Researcher: The target is a MoaF-like domain-containing protein from Chryseobacterium, and the binder is a 64-residue minibinder.

Target sequence: MNKNLLTLFLIVMASLVSNACTEKPKTEKKQEITNKTNNMVNIRNLIGSTYEWKYKEYTYHITLLSDSMVHWKLIKGDYPGATEETDTYVYSPLDQTKIFISWIEKSGLGISAVLDFETMNLYTHGSQNGSLYVNPGKIKKIK

Starting design: MAFMLQMLKAMMKSPEFDDFIKLIESGEIDPDKLYVFHDEDGNIILVKGSAAQPYYDLYKKLQQ

How does this design sit?

Modeller: All structures and binding effects here are computed predictions, with no experimental measurement behind them. The binder's M1 nestles among target Y60, W72, W103, E105 and I111, and its first helix runs past target Y58 and Y133. Its second strand pairs through backbone hydrogen bonds with target G130, L132 and V134, while binder E40 and D41 form salt bridges with target K56. This design is the first template for comparison.

Researcher: What does D41E+I45Q+L46A do?

Modeller: Predicted affinity is much lower. In the template, loop residue D41 pairs with target K56, while strand residues I45 and L46 meet target Y133 and L132. The mutant cannot be placed reliably, and no single replacement can be blamed.

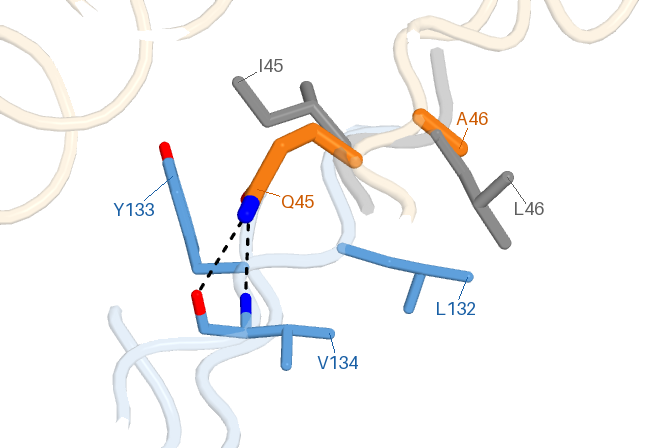
Binder L46A and I45Q beside target L132, Y133 and V134, with old side chains gray, new ones orange and target residues blue. Each close-up shows one of several predicted models, with close polar atoms joined by dashes; the text follows the consensus of the predictions, so the two can differ.

Researcher: And D41Y+L46N?

Modeller: Computed binding goes down sharply. The binder gives up a charge facing target K56, and its strand position opposite target L132 turns polar. Asparagine may support that strand poorly, but the mutant's placement is uncertain.

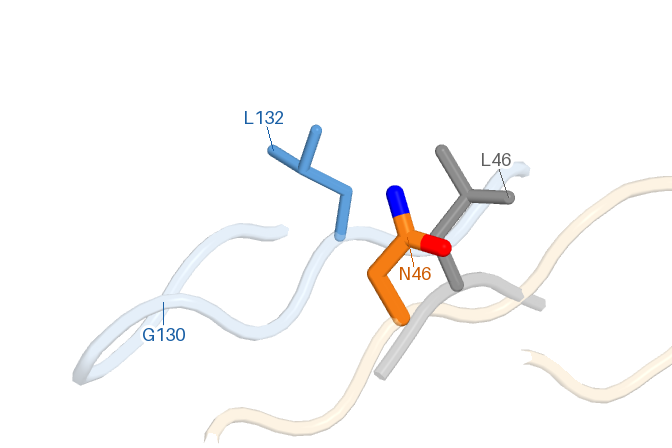
Binder L46N with target G130 and L132.

Researcher: What about V47S?

Modeller: It is predicted to weaken binding. Binder V47 only grazes target G130 and S131, and serine's contacts are unresolved. Valine favors strands, so its contribution may be to the binder's own shape.

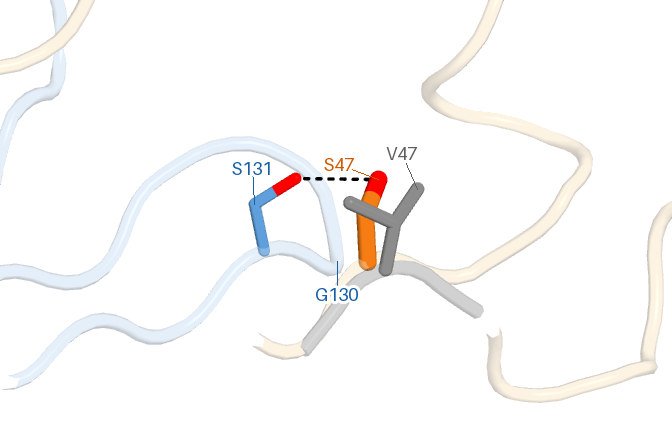
Binder V47S near target G130 and S131.

Researcher: How does M1I+F3L fare?

Modeller: Predicted affinity is lower. Binder M1 occupies the aromatic pocket, and F3 lies against target L109, G126, Q128 and Y133. Branched side chains may fit these surfaces less well, though there is no dependable model of this mutant's interface.

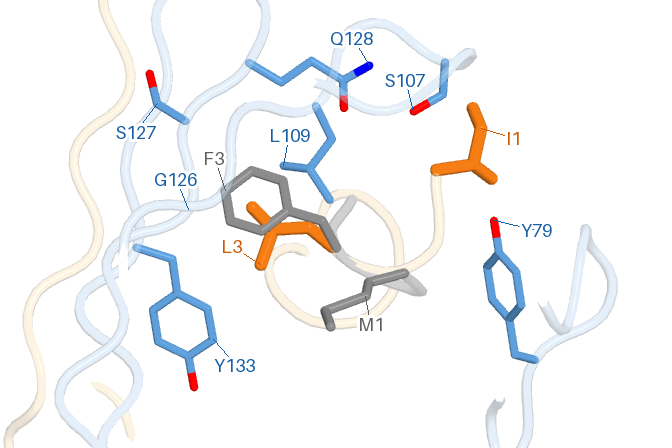
Binder M1I+F3L laid onto the template's pose, with target Y79, L109, G126, Q128 and Y133.

Researcher: What happens with F3L+Q6T+D41L?

Modeller: It is predicted to destabilize the complex greatly. The binder loses the F3 ring, the glutamine reaching target Y58 and Y133, and a charge facing target K56. Any of these could matter, and the new contacts are unclear.

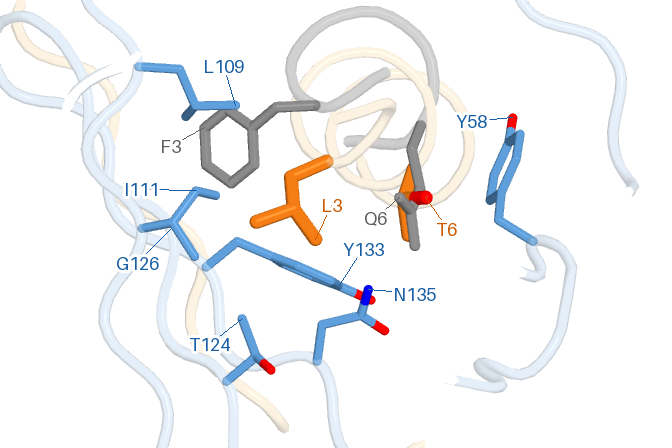
Binder F3L and Q6T among target Y58, L109, I111, Y133 and N135.

Researcher: And F3T alone?

Modeller: Computed binding falls steeply, with no trustworthy placement. Threonine is small and polar, so it probably cannot cover the surface that phenylalanine spans between target L109 and Y133.

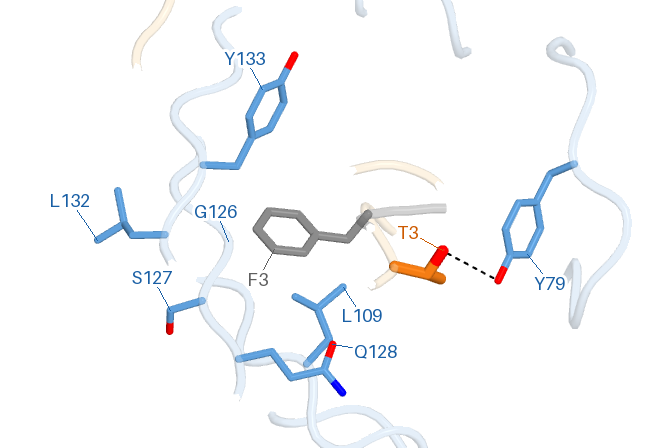
Binder F3T with target L109, G126, Q128 and Y133.

Researcher: What does K48L do?

Modeller: It is predicted to weaken binding. Binder K48, on the second strand, bonds to target G130 through its backbone, which leucine could also do. With the mutant's position uncertain, the contacts leave this unexplained.

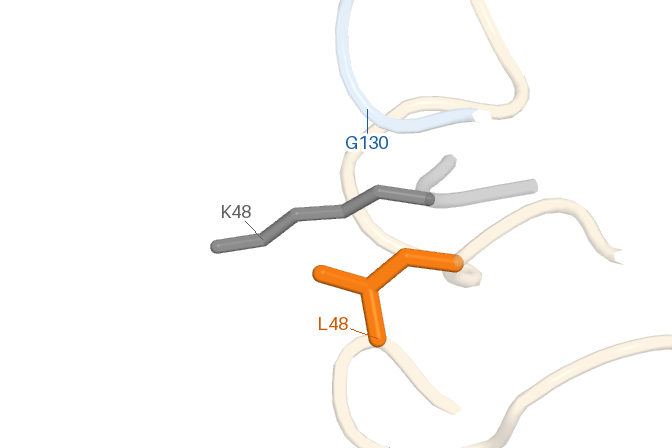
Binder K48L beside target G130.

Researcher: How about D41Y+I45N+Q53M?

Modeller: Predicted affinity is higher, and this mutant becomes the template. Binder N45 keeps isoleucine's contact with target Y133 and adds a hydrogen bond to the backbone of target V134, as binder I44 loses its own. An amide plausibly suits that strand edge. Binder Y41 gives up the salt bridge to target K56, M53 in the third helix makes no lasting contact, and binder K9 gains a salt bridge to target E57. The credit cannot be divided among the replacements.

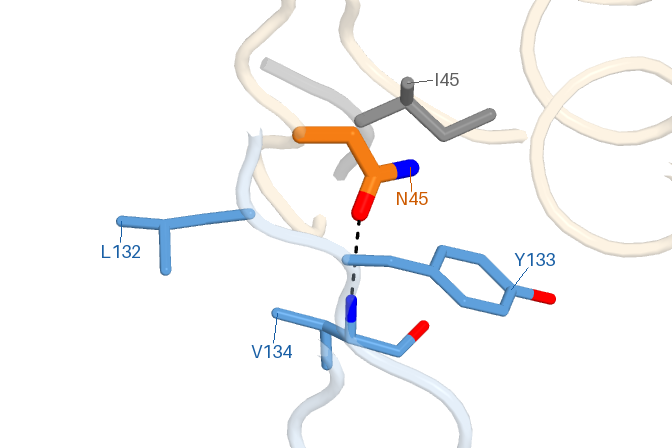
Binder I45N with target L132, Y133 and V134.

Researcher: What happens with M1Q?

Modeller: Computed binding goes far down. Methionine contacts target W53, Y60, W72, W103, E105 and I111, whereas glutamine makes no sustained contact, and neighboring binder A2 loses its hydrogen bond to target Y60. The side chains are similar in length, so the pocket probably disfavors the polar amide.

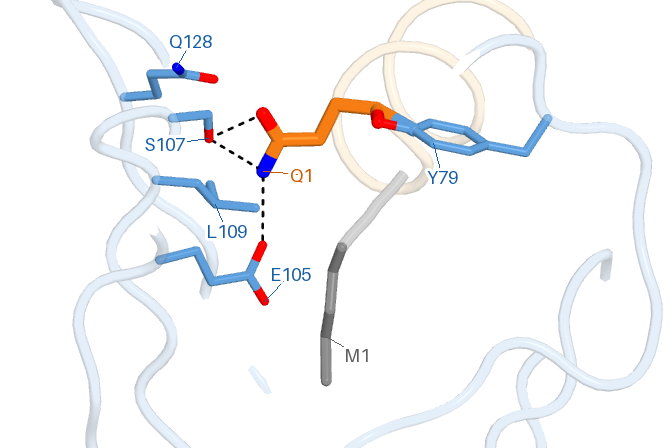
Binder M1Q, with the old binder laid onto the new pose, near target Y79, E105, S107, L109 and Q128.

Researcher: And K9T+L46F+V47I?

Modeller: This combination is predicted to destabilize the complex. In the binder's first helix, T9 merely brushes target E57, where lysine forms a salt bridge. Binder F46 keeps the backbone pairing with target L132 and also meets target S131, which I47, like valine, hardly reaches. The lost charge is a plausible cause, but is not isolated.

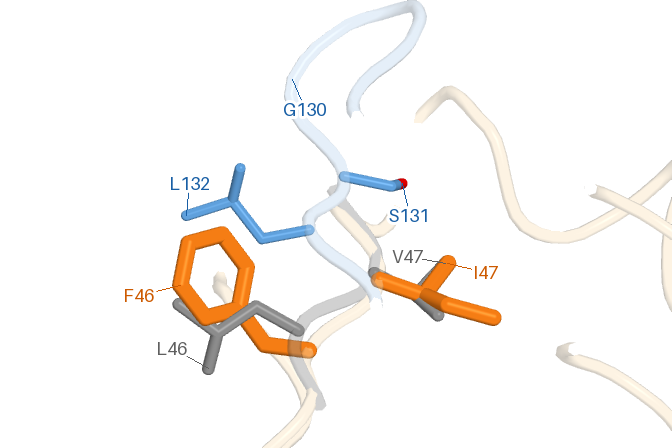
Binder L46F and V47I alongside target G130, S131 and L132.

Researcher: What about A2L?

Modeller: Predicted affinity is far lower. Binder A2, just before the first helix, tucks against target Y58 and Y79, with its backbone bonded to target Y60. Leucine may be too large there, although its placement is unreliable.

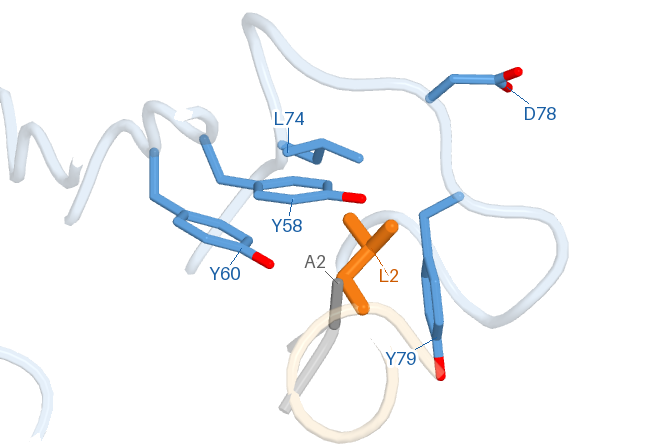
Binder A2L laid onto the template's pose, among target Y58, Y60, L74, D78 and Y79.

Researcher: And A2Y?

Modeller: It too is predicted to weaken binding greatly, again without a clear bound arrangement. Both an aliphatic and an aromatic replacement fare poorly, suggesting that space among the target's tyrosines is limited.

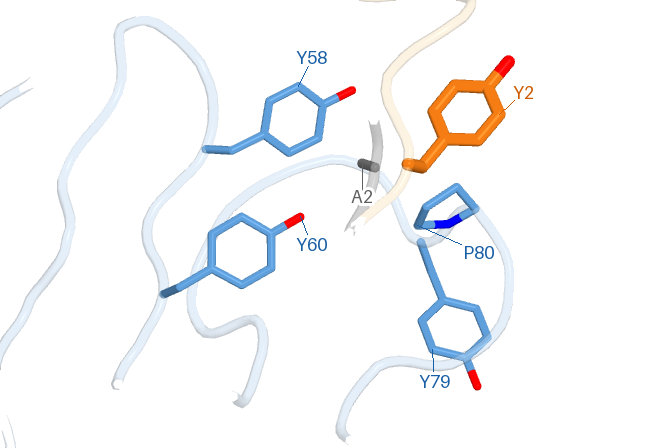
Binder A2Y with target Y58, Y60, Y79 and P80.

Researcher: How does Y41D+P54E fare?

Modeller: Computed binding goes up, making this the template. Restoring binder D41 recovers the salt bridge to target K56, which tyrosine only skims. Binder E54 lightly brushes target N129, where proline has no lasting contact, and may also suit the third helix better. Either replacement could help. Elsewhere, binder M1 and F3 gain contact with target Y55, while M1 leaves target W53 and W103.

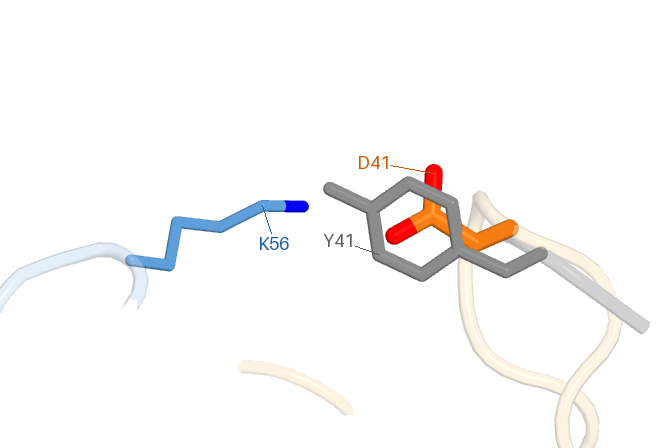
Binder Y41D beside target K56.

Researcher: What does K48Y do?

Modeller: It is predicted to destabilize the complex severely. Tyrosine still rests against target G130, but the backbone hydrogen bond moves from target S131 to G130, and binder M1 loses contact with target Y55. Together with K48L, this suggests that lysine's charge or flexibility matters, though no salt bridge to the target accounts for it.

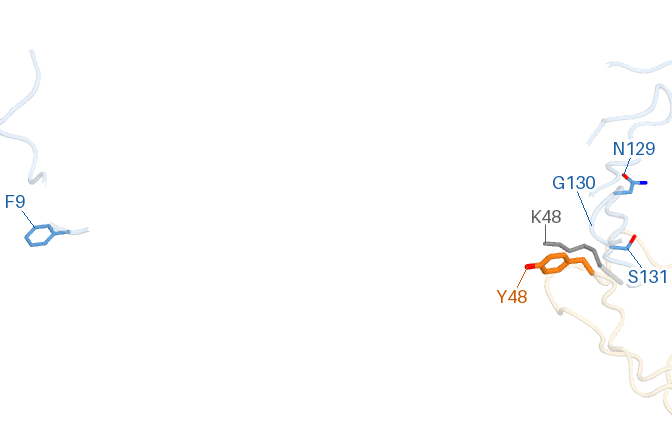
Binder K48Y near target N129, G130 and S131.

Researcher: And I29L+N45H+K48T?

Modeller: Predicted affinity drops a long way. Binder H45 keeps the hydrogen bond to target V134, and binder loop position 29 stays off the interface. Binder T48 shifts its backbone bond to target G130, as tyrosine does, while binder F3 loses target Y55 and I111. Removing lysine may again contribute, but the effects are entangled.

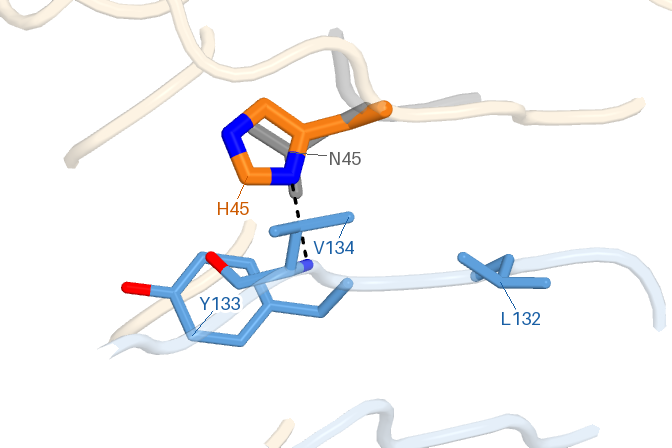
Binder N45H with target L132, Y133 and V134.

Researcher: What about Q6E+V36I+N45Y?

Modeller: Computed binding goes down. Binder E6 retains glutamine's contacts with target Y58 and N135 and adds hydrogen bonds to the backbone of target K56 and E57. Binder Y45 lies against target Y133 and V134 but lacks asparagine's hydrogen bond, and position 36, in the binder's first strand, remains out of contact. The loss at 45 may outweigh the new bonds, though no mutant separates them.

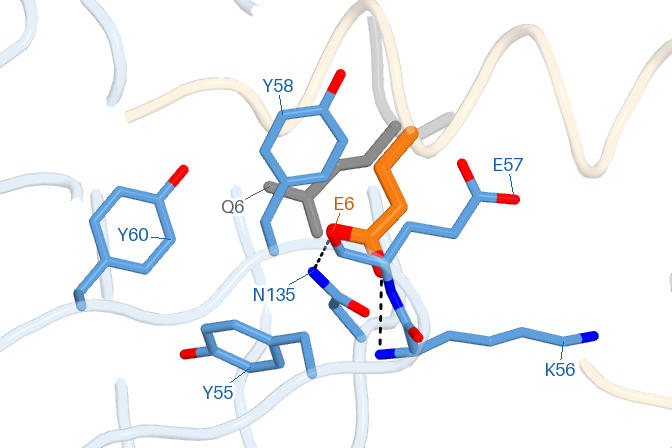
Binder Q6E among target K56, E57, Y58 and N135.

Researcher: What happens with M4P?

Modeller: It is predicted to strengthen binding and is carried into the template. Binder M4 has no persistent target contact, and proline only grazes target Y79, L109 and Q128. Binder Q6 and N45 regain contact with target Y133, while binder Y55 loses it. Proline often suits a helix's first turn, so it may steady the neighboring residues that meet the target.

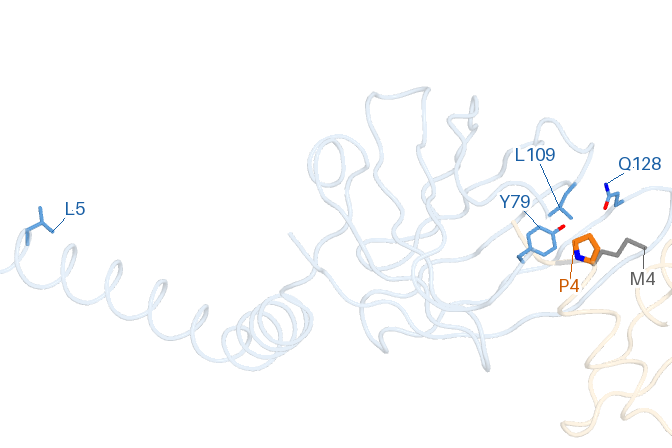
Binder M4P near target Y79, L109 and Q128.

Researcher: How about M1W+L5F+N45I?

Modeller: Predicted affinity is much lower. Binder W1 reaches beyond methionine's contacts to target W53, I62 and W103, and F5 spreads from target Y79 to D78 and P80. However, binder I45 lacks the hydrogen bond to target V134, and binder K9 loses its salt bridge. The larger rings may displace their neighbors, so broader contact need not mean a better fit.

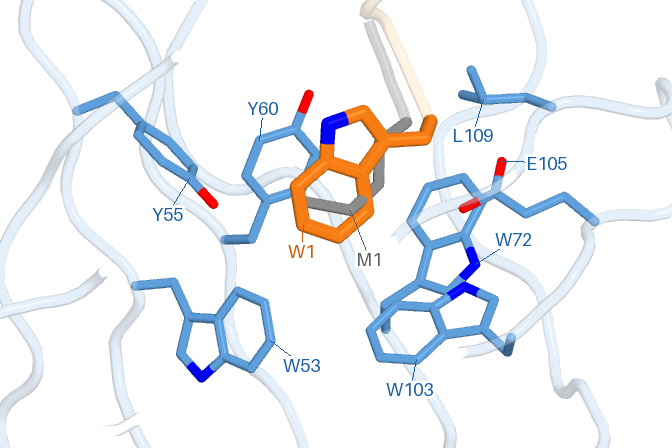
Binder M1W among target W53, Y55, Y60, W72, W103 and E105.

Researcher: And L46I+Y55N+Y56L?

Modeller: It is predicted to weaken binding. Binder I46 preserves leucine's pairing with target L132. In the binder's third helix, position 55 loses a faint contact with target S131, and 56 stays off the interface. Binder Q6 and N45 lose contact with target Y133, perhaps through altered packing within the binder.

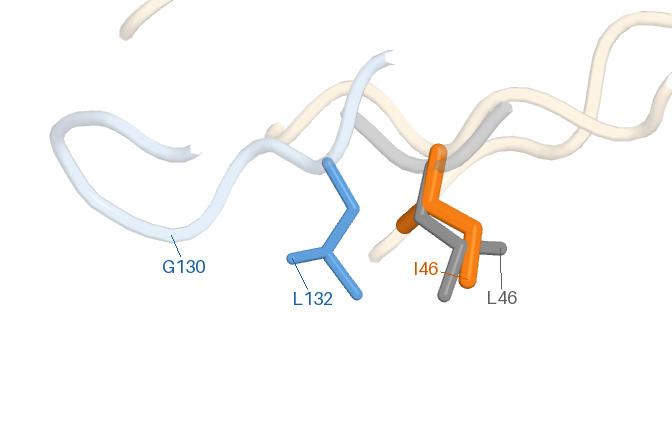
Binder L46I beside target G130 and L132.

Researcher: Which design is best overall?

Modeller: The one carrying M4P+I45N+Q53M+P54E, with D41 restored. Its predicted affinity is far higher than the starting design's, and its interface is modelled with confidence.

Final design: MAFPLQMLKAMMKSPEFDDFIKLIESGEIDPDKLYVFHDEDGNINLVKGSAAMEYYDLYKKLQQ

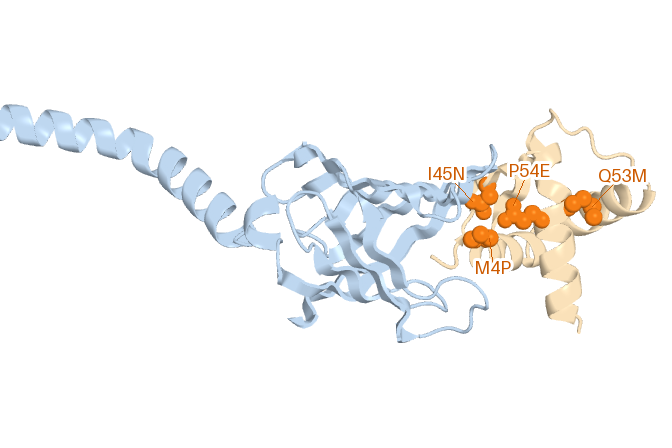
The whole final complex, with the target pale blue, the binder pale orange and side chains that differ from the start as orange spheres.

Researcher: What does this target want from a binder?

Modeller: The predictions favor a closely fitted N-terminus: flexible, nonpolar M1 among target Y55, Y60, W72 and I111, small A2 against target Y58 and Y79, and aromatic F3 across target L109, I111 and Y133. Proline suits binder position 4, and binder Q6 supplies hydrogen bonds to target Y133 and N135.

The favored design also matches charges, with binder K9 facing target E57 and binder E40 and D41 facing target K56. Along its second strand, N45 offers an amide to the backbone of target V134, L46 pairs with target L132, and V47 and K48 are best retained. The preferences at binder positions 6, 9, 41, 45 and 46 are less certain because they come from combined replacements, and E40 is never varied.

The predictions argue against a polar residue at binder position 1, bulk at 2, a small polar residue at 3 or 47, and replacing the lysine at 48.